Researcher: The target is a CASTOR ACT domain-containing protein from Actinomycetes.

Target sequence: MPREYSVTITPQILRVLPGRHAIVAGRPSQGDEVAAFVDAPDDPTTVREARAGEETWRAISSHGSAHGLETAGMTASLLVPLAAADVGVFVTSTSRADLVHVAEAQLDLAVTALTEAGHVVER

Starting antibody Fv, with heavy (H:) and light (L:) chains each numbered sequentially: VH: EVQLVQSGPELKKPGASVKVSCKASGYNSTIHRVNWVRQAPGQGLEWMGWINAYINQLTYADDFKGRFVFSLDTSVSTAYLQISSLKAEDTAVYYCERIAEYSNWGQGTLVTVSS VL: DIQVTQSPSSLSASVGDRVTITCITSTDVRKMLNWYQQKPGKVPKLLISGAYILQPGVPSRFSGSGSGTDFTLTISSLQPEDVATYYCLQFLTDPSTFGQGTKVEIK

Predicted complex (target, then binder):
């Protein structure tokens, strides 16, 4: 039998955070306003406040729905509708929530896709 | 503003079928997720289920499994509810609700089933 | 299925009164509860999403609160145009479930 895609969407309260970020290769520099740093040995990546002329990314947080690690499908519930709408993402997480960055140019599309999937999005 | 326009009232005999349409129109009138809600005369709202074209998924509440079929044609921004083998207890107003940035409701379609 | 019970089933109050409507769910639905208004002869309208988020164009006299199993819709000062039946809907788990409704009238 062909394998069919099946993901249950678990609704969450999401919030678009106010910061405008750039996602850049490398470690943070002194003076950067850093939102996240991924210390991957071969590909360190910094999320920081965007500067003039840089592509701007916006964070969508699931912090309003805070959940434990044992709740299955919480991250997939965000990523599936975004992928179905062809929205590019950069995914990070905190101990209690996901922090999904989308390009500013795609923010309205992302909010619509998440809302159509059953989430509540607070701007 | 998106408007949802449903097909007109239907008078049917038991055993017949009916197909209710729900067409979205206006600026930004894409339709990917539709909830269906029933309201029998003088009664409260009853959630029937939903169709979501983004994830190609259907859900029916238990009382609506079998004779009730949702479908969605995104190319003409129209959702459909088909009810087969109509029974007198199917007499109700049927609403569609489109969910995007806003919740929009159709005007309702009265389906009357009587001998 | 998650059971949703509203109270009261109906109420009658004077213009200016504070009105409180309660929904209780059979299991924890976190904040995944909406409030709807249906005025007589009209279609339903979403008032509050996610327990507390007021929808655009809804007067600020409406508010929602609660989490888990106990939820409240409050009208701080009842107005004549608020005559309606109010419904809550849980949407954490399919199937979503409506409460039975609360009819609000003016004396």
């Amino acid at each position: 039998m062909p394998r069919e895609y099946s993901v249950t969407i678990t609704p969450q309260i999401l919030r678009v955070l106010p910061g405008r970020h750039a996602i850049v290769a490398g470690r943070p520099s002194q003076g950067d306003e850093v939102a996240a740093f991924v210390d991957a040995p071969d590909d360190p990546t910094t999320v920081r406040e965007a500067r003039a002329g840089e592509e701007t990314w916006r964070a969508i947080s699931s912090h309003g729905s805070a959940h434990g690690l044992e709740t299955a499908g919480m991250t997939a519930s965000l990523l599936v509708p975004l992928a179905a709408a062809d929205v590019g993402v950069f995914v990070t997480s905190t101990s209690r929530a996901d922090l999904v960055h989308v390009a500013e140019a795609q923010l309205d599309l992302a909010v619509t896709a998440l809302t159509e999937a059953g989430h509540v999005v607070e701007r | 503003e998106v408007q949802l326009v449903q097909s007109g009232p239907e008078l049917k005999k038991p055993g017949a079928s009916v197909k209710v349409s729900c067409k979205a129109s206006g600026y930004n009138s894409t339709i990917h997720r539709v909830n269906w809600v029933r309201q029998a005369p003088g009664q409260g709202l009853e959630w029937m289920g939903w169709i979501n074209a983004y994830i190609n998924q259907l859900t029916y509440a238990d009382d609506f499994k079998g004779r009730f079929v949702f479908s969605l044609d995104t190319s003409v921004s129209t959702a459909y509810l088909q009810i087969s083998s109509l029974k007198a207890e199917d007499t109700a107003v049927y609403y569609c609700e489109r969910i995007a940035e806003y919740s929009n409701w159709g005007q309702g379609t009265l389906v009357t089933v009587s001998s | 299925d998650i059971q949703v019970t509203q109270s009261p089933s109906s109420l009658s109050a004077s213009v200016g009164d504070r009105v409180t409507i309660t929904c209780i769910t059979s299991t924890d639905v976190r904040k995944m509860l909406n409030w709807y208004q249906q005025k007589p002869g009209k279609v339903p309208k979403l008032l509050i999403s996610g327990a507390y988020i007021l929808q655009p164009g809804v007067p600020s006299r409406f508010s929602g609160s609660g989490s888990g199993t106990d939820f409240t819709l409050t009208i701080s000062s009842l107005q004549p145009e608020d005559v309606a039946t109010y419904y809550c809907l849980q949407f954490l788990t399919d199937p979503s479930t409506f409460g039975q409704g609360t009819k609000v009238e003016i004396k």

Modeller: All structures and binding changes here are computed predictions, not measurements.

Researcher: Does L:R30Q leave binding unchanged?

Modeller: Yes, it is predicted to stay about the same. L:R30, in CDR-L1, only grazes the target's T10, P11, S65 and M74, and the shorter, neutral glutamine finds no lasting partner. Packing also drops out between H:H32 and target E116, and between L:S49 and target V120. The arginine seems to contribute little in this design, and the starting sequence remains the parent sequence.

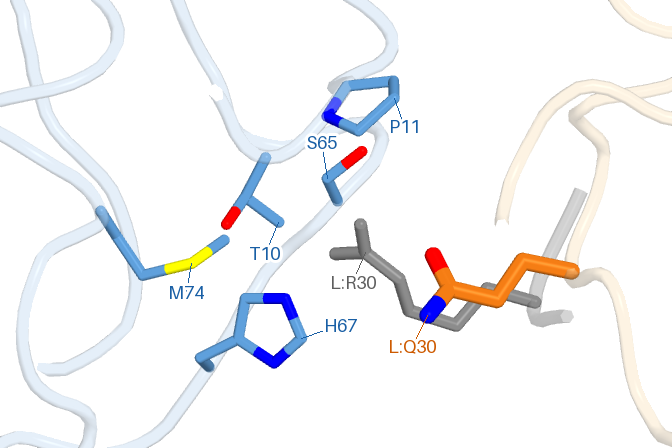
L:R30Q near target T10, P11, S65, H67 and M74, with the old side chain gray, the new one orange and target residues blue. Each close-up shows one of several predicted models, with close polar atoms joined by dashes; the description keeps to bonds found in a majority of the models.

Researcher: Does H:R33Y help or hurt?

Modeller: It hurts predicted binding. H:R33, in CDR-H1, lies against E116 on a target helix, whereas the tyrosine cannot be placed with confidence. A flexible, positive side chain plausibly suits this acidic neighbour better than a rigid ring, though the uncertain placement leaves the cause open. The arginine stays.

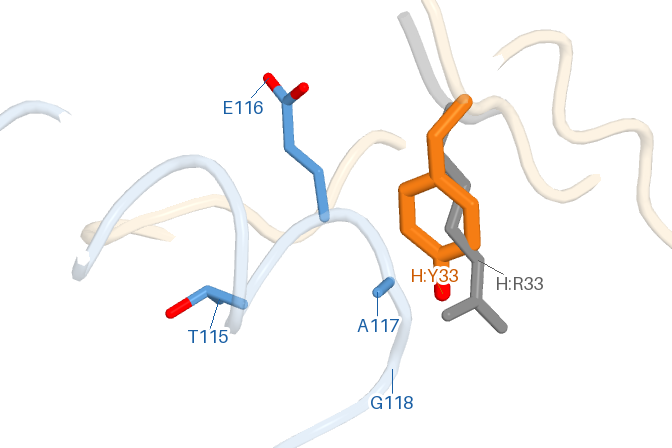
H:R33Y with target T115, E116, A117 and G118.

Researcher: Briefly: H:H32R and binding?

Modeller: No real effect is predicted. The histidine, also in CDR-H1, packs against target E116 and hydrogen-bonds to it. Arginine keeps only the packing, and H:Y54 loses touch with that glutamate. Although the new charge complements E116, no salt bridge appears, which may be why it brings no gain. The histidine is retained.

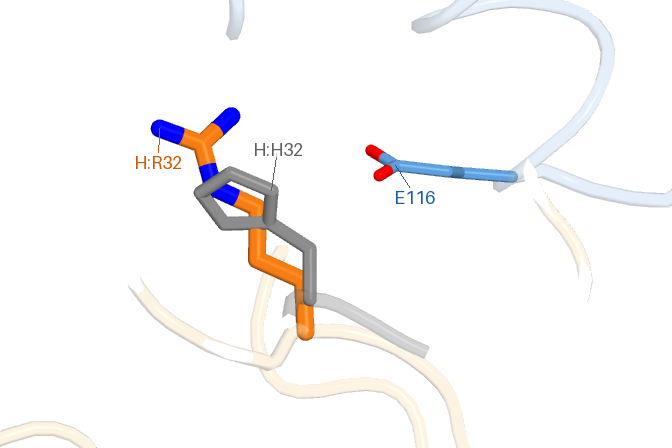
H:H32R beside target E116.

Researcher: How would binding shift if the binder took on H:I55M?

Modeller: It is predicted to strengthen. The isoleucine in CDR-H2 rests on I9 in a target loop. Methionine keeps that contact and also reaches V80 on a helix, while H:A100 stops packing on target E116. A longer, unbranched hydrophobic side chain probably fits this nonpolar patch better. H:I55M enters the parent sequence.

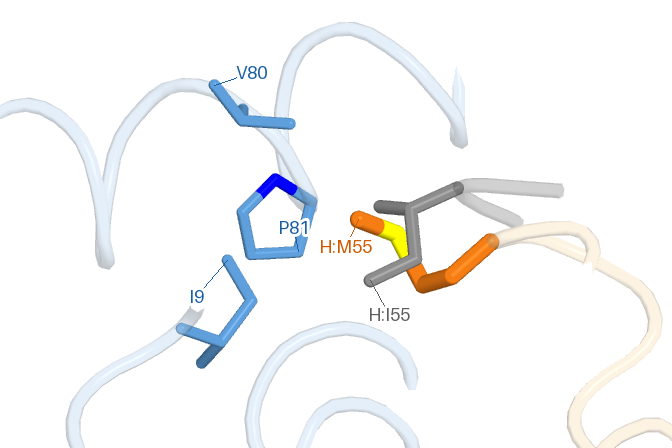
H:I55M with target I9, V80 and P81.

Researcher: Where does L:Y52R stand relative to that parent sequence?

Modeller: About level with it in predicted binding. This CDR-L2 tyrosine packs on target I13 and hydrogen-bonds to E122, both on strands. Arginine forms a salt bridge with E122 but gives up I13. The charge pairing may simply offset the lost packing, since charged groups pay a price for leaving water. The tyrosine stays.

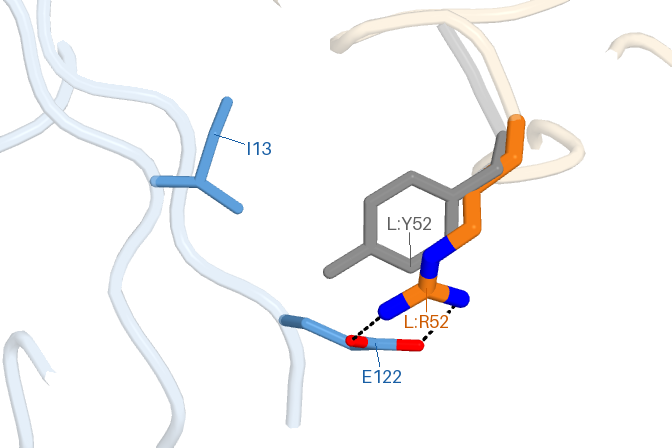
L:Y52R with target I13 and E122.

Researcher: Does H:N52Y leave binding unchanged?

Modeller: No, predicted binding goes up. The asparagine in CDR-H2 hydrogen-bonds to the backbone of target E116, while tyrosine packs across E116 and A117. Elsewhere, H:R33 gains a hydrogen bond to the A117 backbone and L:Y52 settles against target E122, though H:Y54 loses its packing on target A85 and E116.

I infer that a broad ring covering the end of this helix is worth more than the asparagine's bond, perhaps partly through its effect on H:R33. The parent sequence now carries H:I55M and H:N52Y.

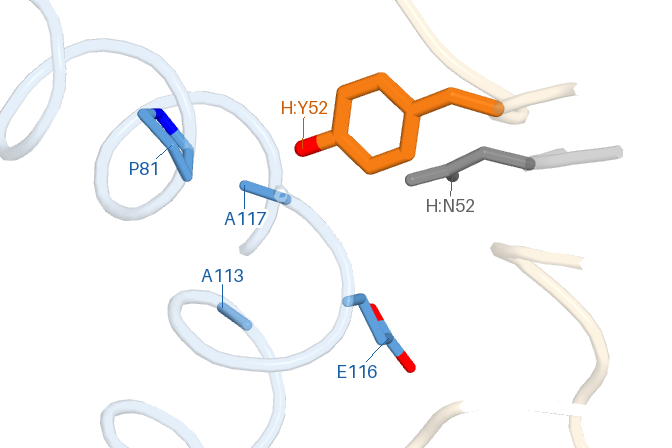
H:N52Y with target P81, A113, E116 and A117.

Researcher: Does H:A100T help or hurt?

Modeller: It hurts, according to the prediction. H:A100, in CDR-H3, uses its own backbone to hydrogen-bond to target T115. Threonine packs on target T112 and E116 instead. The H:H32 backbone gains a hydrogen bond to E116 and H:R98 gains a salt bridge with it, but H:R33 loses its bond to the E116 backbone.

The branched side chain may crowd the loop against the helix and disturb bonds that the new contacts cannot replace. The alanine stays.

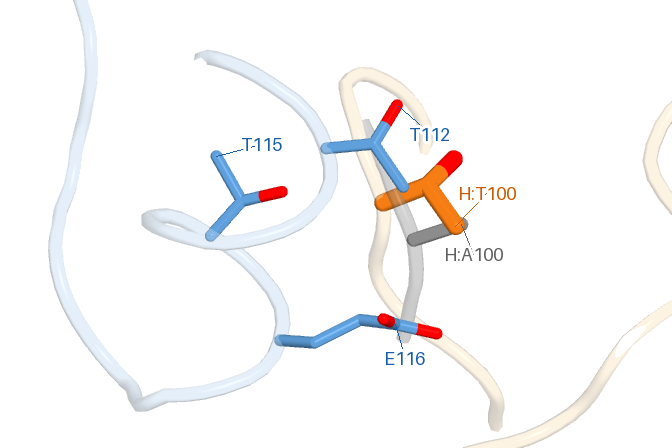
H:A100T with target T112, T115 and E116.

Researcher: Briefly: H:Y52K and binding?

Modeller: It impairs predicted binding. The tyrosine covers target E116 and A117, whereas lysine packs only on A117 and hydrogen-bonds to its backbone. H:R33 loses its own bond to that backbone, and L:K31 picks up target I13. Lysine forms no salt bridge with E116, and its slender chain probably cannot replace the ring's surface. The parent sequence keeps H:Y52.

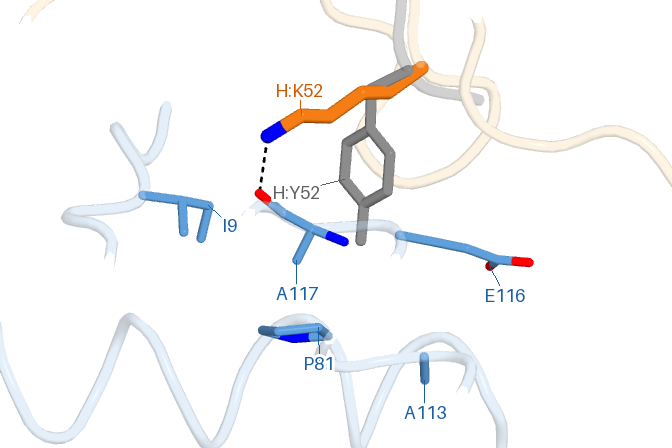
H:Y52K with target I9, P81, A113, E116 and A117.

Researcher: How would binding shift with H:Y52Q?

Modeller: It is predicted to weaken sharply. The packing on target E116 and A117 disappears, glutamine makes no persistent contact in its place, and H:R33 loses its hydrogen bond to the E116 backbone. Asparagine, lysine and glutamine all fall short of tyrosine, which suggests that this spot rewards broad packing more than hydrogen bonding alone. The mutation is dropped.

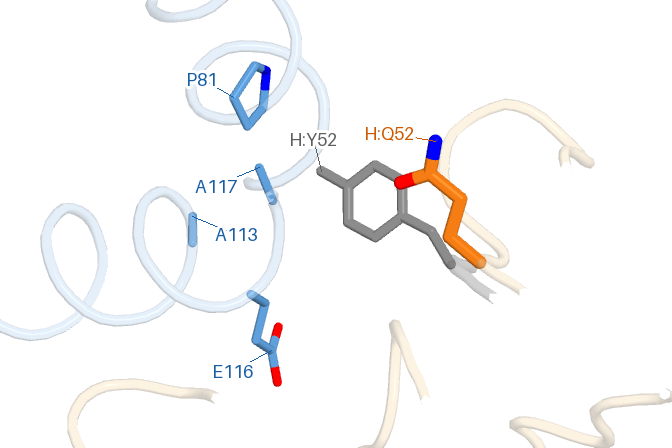
H:Y52Q with target P81, A113, E116 and A117.

Researcher: Where does L:I53R stand against the parent sequence?

Modeller: Behind it in predicted binding. The CDR-L2 isoleucine leans on target E122. Arginine gives that up and hydrogen-bonds to the backbone of target V121, with no salt bridge to E122, while L:K31 again touches target I13. Glutamate has a nonpolar stem as well as a charged tip, and compact packing against it may be what this position supplies. The isoleucine remains.

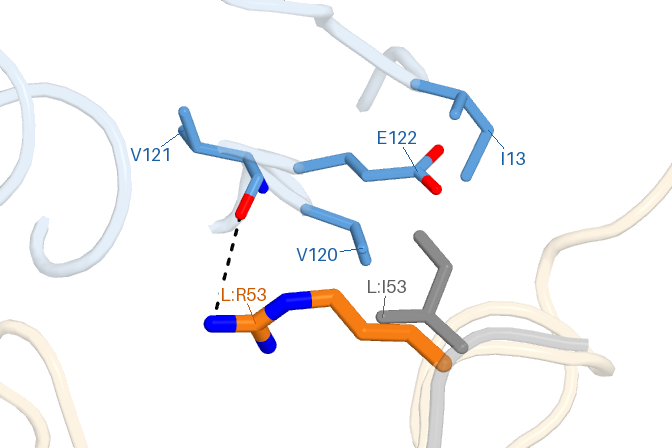
L:I53R with target I13, V120, V121 and E122.

Researcher: Does H:A100S leave binding unchanged?

Modeller: Yes, essentially, in the prediction. Serine preserves the alanine's hydrogen bond from the CDR-H3 backbone to target T115 and adds no new contact. Serine and threonine both carry a hydroxyl, so threonine's extra bulk and branching are the likelier source of its penalty. The parent sequence keeps alanine.

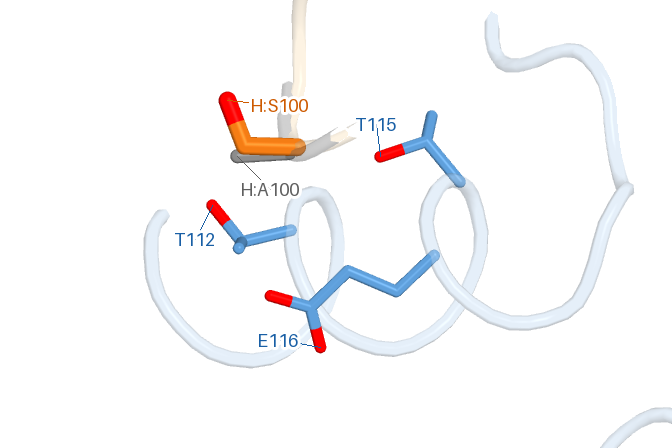
H:A100S with target T112, T115 and E116.

Researcher: Does L:I53V help or hurt?

Modeller: Neither, as modelled. Valine keeps the isoleucine's packing on target E122 and also touches V120, without a clear gain. Set beside the arginine design, this suggests that a compact hydrophobic side chain suits this strand, with some latitude in size. The mutation is not carried forward.

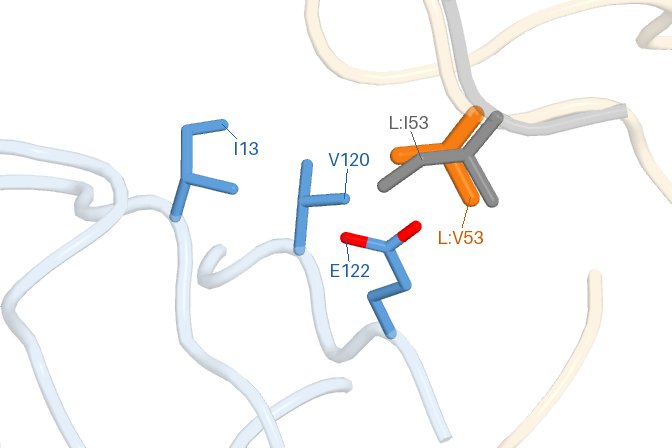
L:I53V with target I13, V120 and E122.

Researcher: Briefly: H:Y54A and binding?

Modeller: Little or no predicted effect. In the parent sequence, this CDR-H2 tyrosine packs only on A84 in a target helix, and alanine just brushes that residue. Removing a whole ring at so little cost suggests that the contact is peripheral, unlike that of H:Y52 in the same loop. With nothing gained, H:Y54 stays.

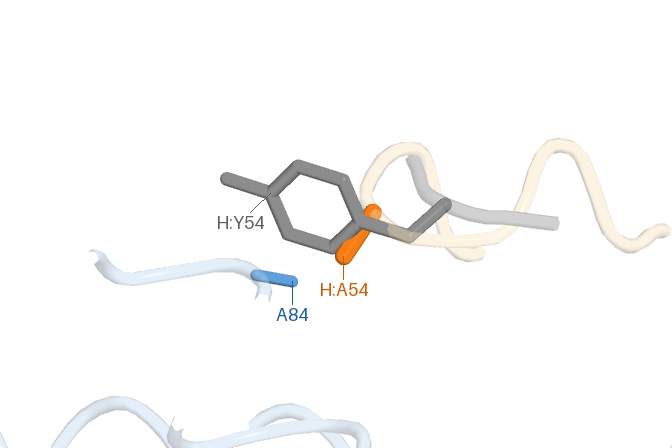
H:Y54A beside target A84.

Researcher: How would binding shift with L:S49A?

Modeller: It is not expected to shift. This framework serine sits against target V120, and alanine does the same. The hydroxyl makes no hydrogen bond to the target, so either small side chain appears to serve against the valine. The parent sequence keeps serine.

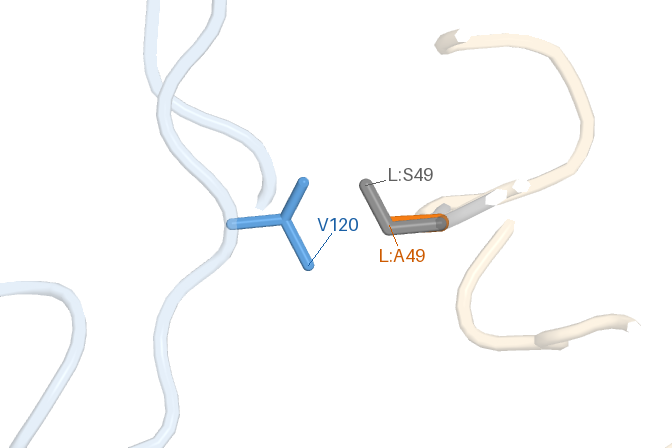
L:S49A beside target V120.

Researcher: Where does H:I99H stand relative to the parent sequence?

Modeller: Roughly level in predicted binding. At this CDR-H3 position, both isoleucine and histidine only skim target T115 and E116. The H:H32 backbone gains a hydrogen bond to E116 and H:R98 forms a salt bridge with it, while L:S49 loses target V120. The same new bonds appear with H:A100T, and neither design improves, so they are a poor guide to the outcome. The isoleucine stays.

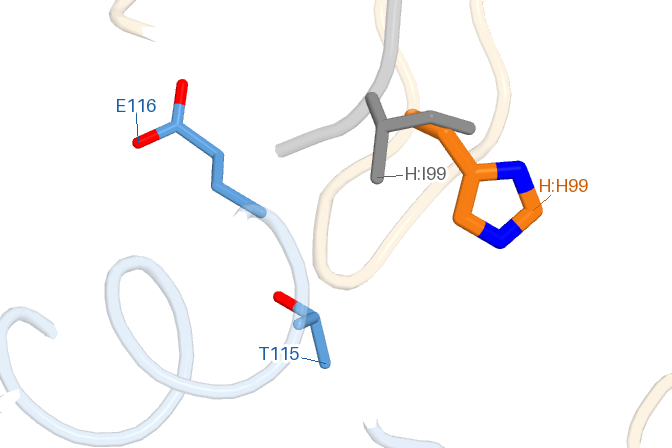
H:I99H with target T115 and E116.

Researcher: Does L:M32L leave binding unchanged?

Modeller: Yes, predicted binding is about the same. The CDR-L1 methionine packs along target P11, Q12 and I13, where a loop enters a strand, and leucine covers the same stretch. L:K31 gains contact with I13, while L:S49 loses target V120. Similar size and hydrophobicity probably make the two interchangeable here. The methionine is kept.

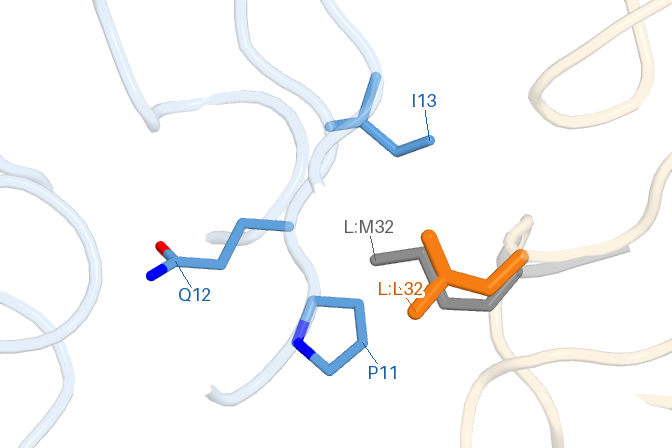
L:M32L with target P11, Q12 and I13.

Researcher: Which design comes out best overall?

Modeller: The one carrying H:I55M and H:N52Y. Its predicted binding is far better than that of the starting design, and its interface is modelled with moderate confidence.

Final sequence: VH: EVQLVQSGPELKKPGASVKVSCKASGYNSTIHRVNWVRQAPGQGLEWMGWIYAYMNQLTYADDFKGRFVFSLDTSVSTAYLQISSLKAEDTAVYYCERIAEYSNWGQGTLVTVSS VL: DIQVTQSPSSLSASVGDRVTITCITSTDVRKMLNWYQQKPGKVPKLLISGAYILQPGVPSRFSGSGSGTDFTLTISSLQPEDVATYYCLQFLTDPSTFGQGTKVEIK

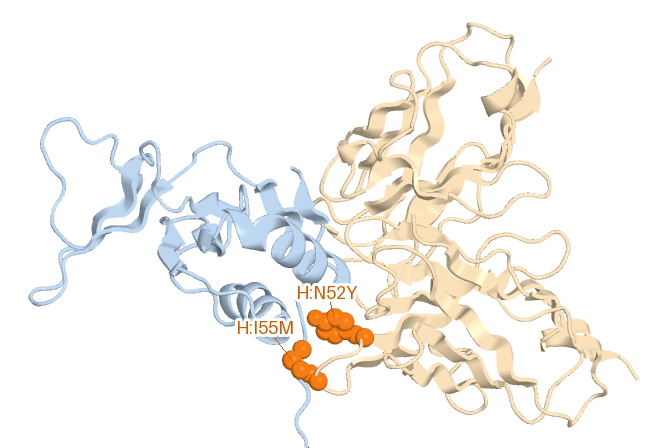
The whole final complex, with the target pale blue, the binder pale orange and the side chains that differ from the start as orange spheres.

Researcher: What does this target want from a binder?

Modeller: The predictions favor close coverage of the target helix around T115, E116 and A117. That means tyrosine at H:52 for packing, arginine at H:33 for hydrogen bonds to the target backbone, and a small residue, alanine or serine, at H:100, whose backbone bonds to T115. Nearby, they favor methionine at H:55, which in the final model rests on target V80 and no longer on I9. H:E101 packs on target V111, bonds to T115 and forms a salt bridge with R123, though no mutation tests its importance.

On the light chain, the modelled interface is largely nonpolar packing: methionine or leucine at L:32 along target P11 to I13, isoleucine or valine at L:53 against E122, and the untested L:F91 on P11 and V120. Tyrosine and arginine serve about equally at L:52.

The predictions argue against lysine or glutamine at H:52, tyrosine at H:33, threonine at H:100 and arginine at L:53. None of the positive charges introduced beside target E116 or E122 improves predicted binding, and both gains come from hydrophobic or aromatic side chains that extend the packing of CDR-H2.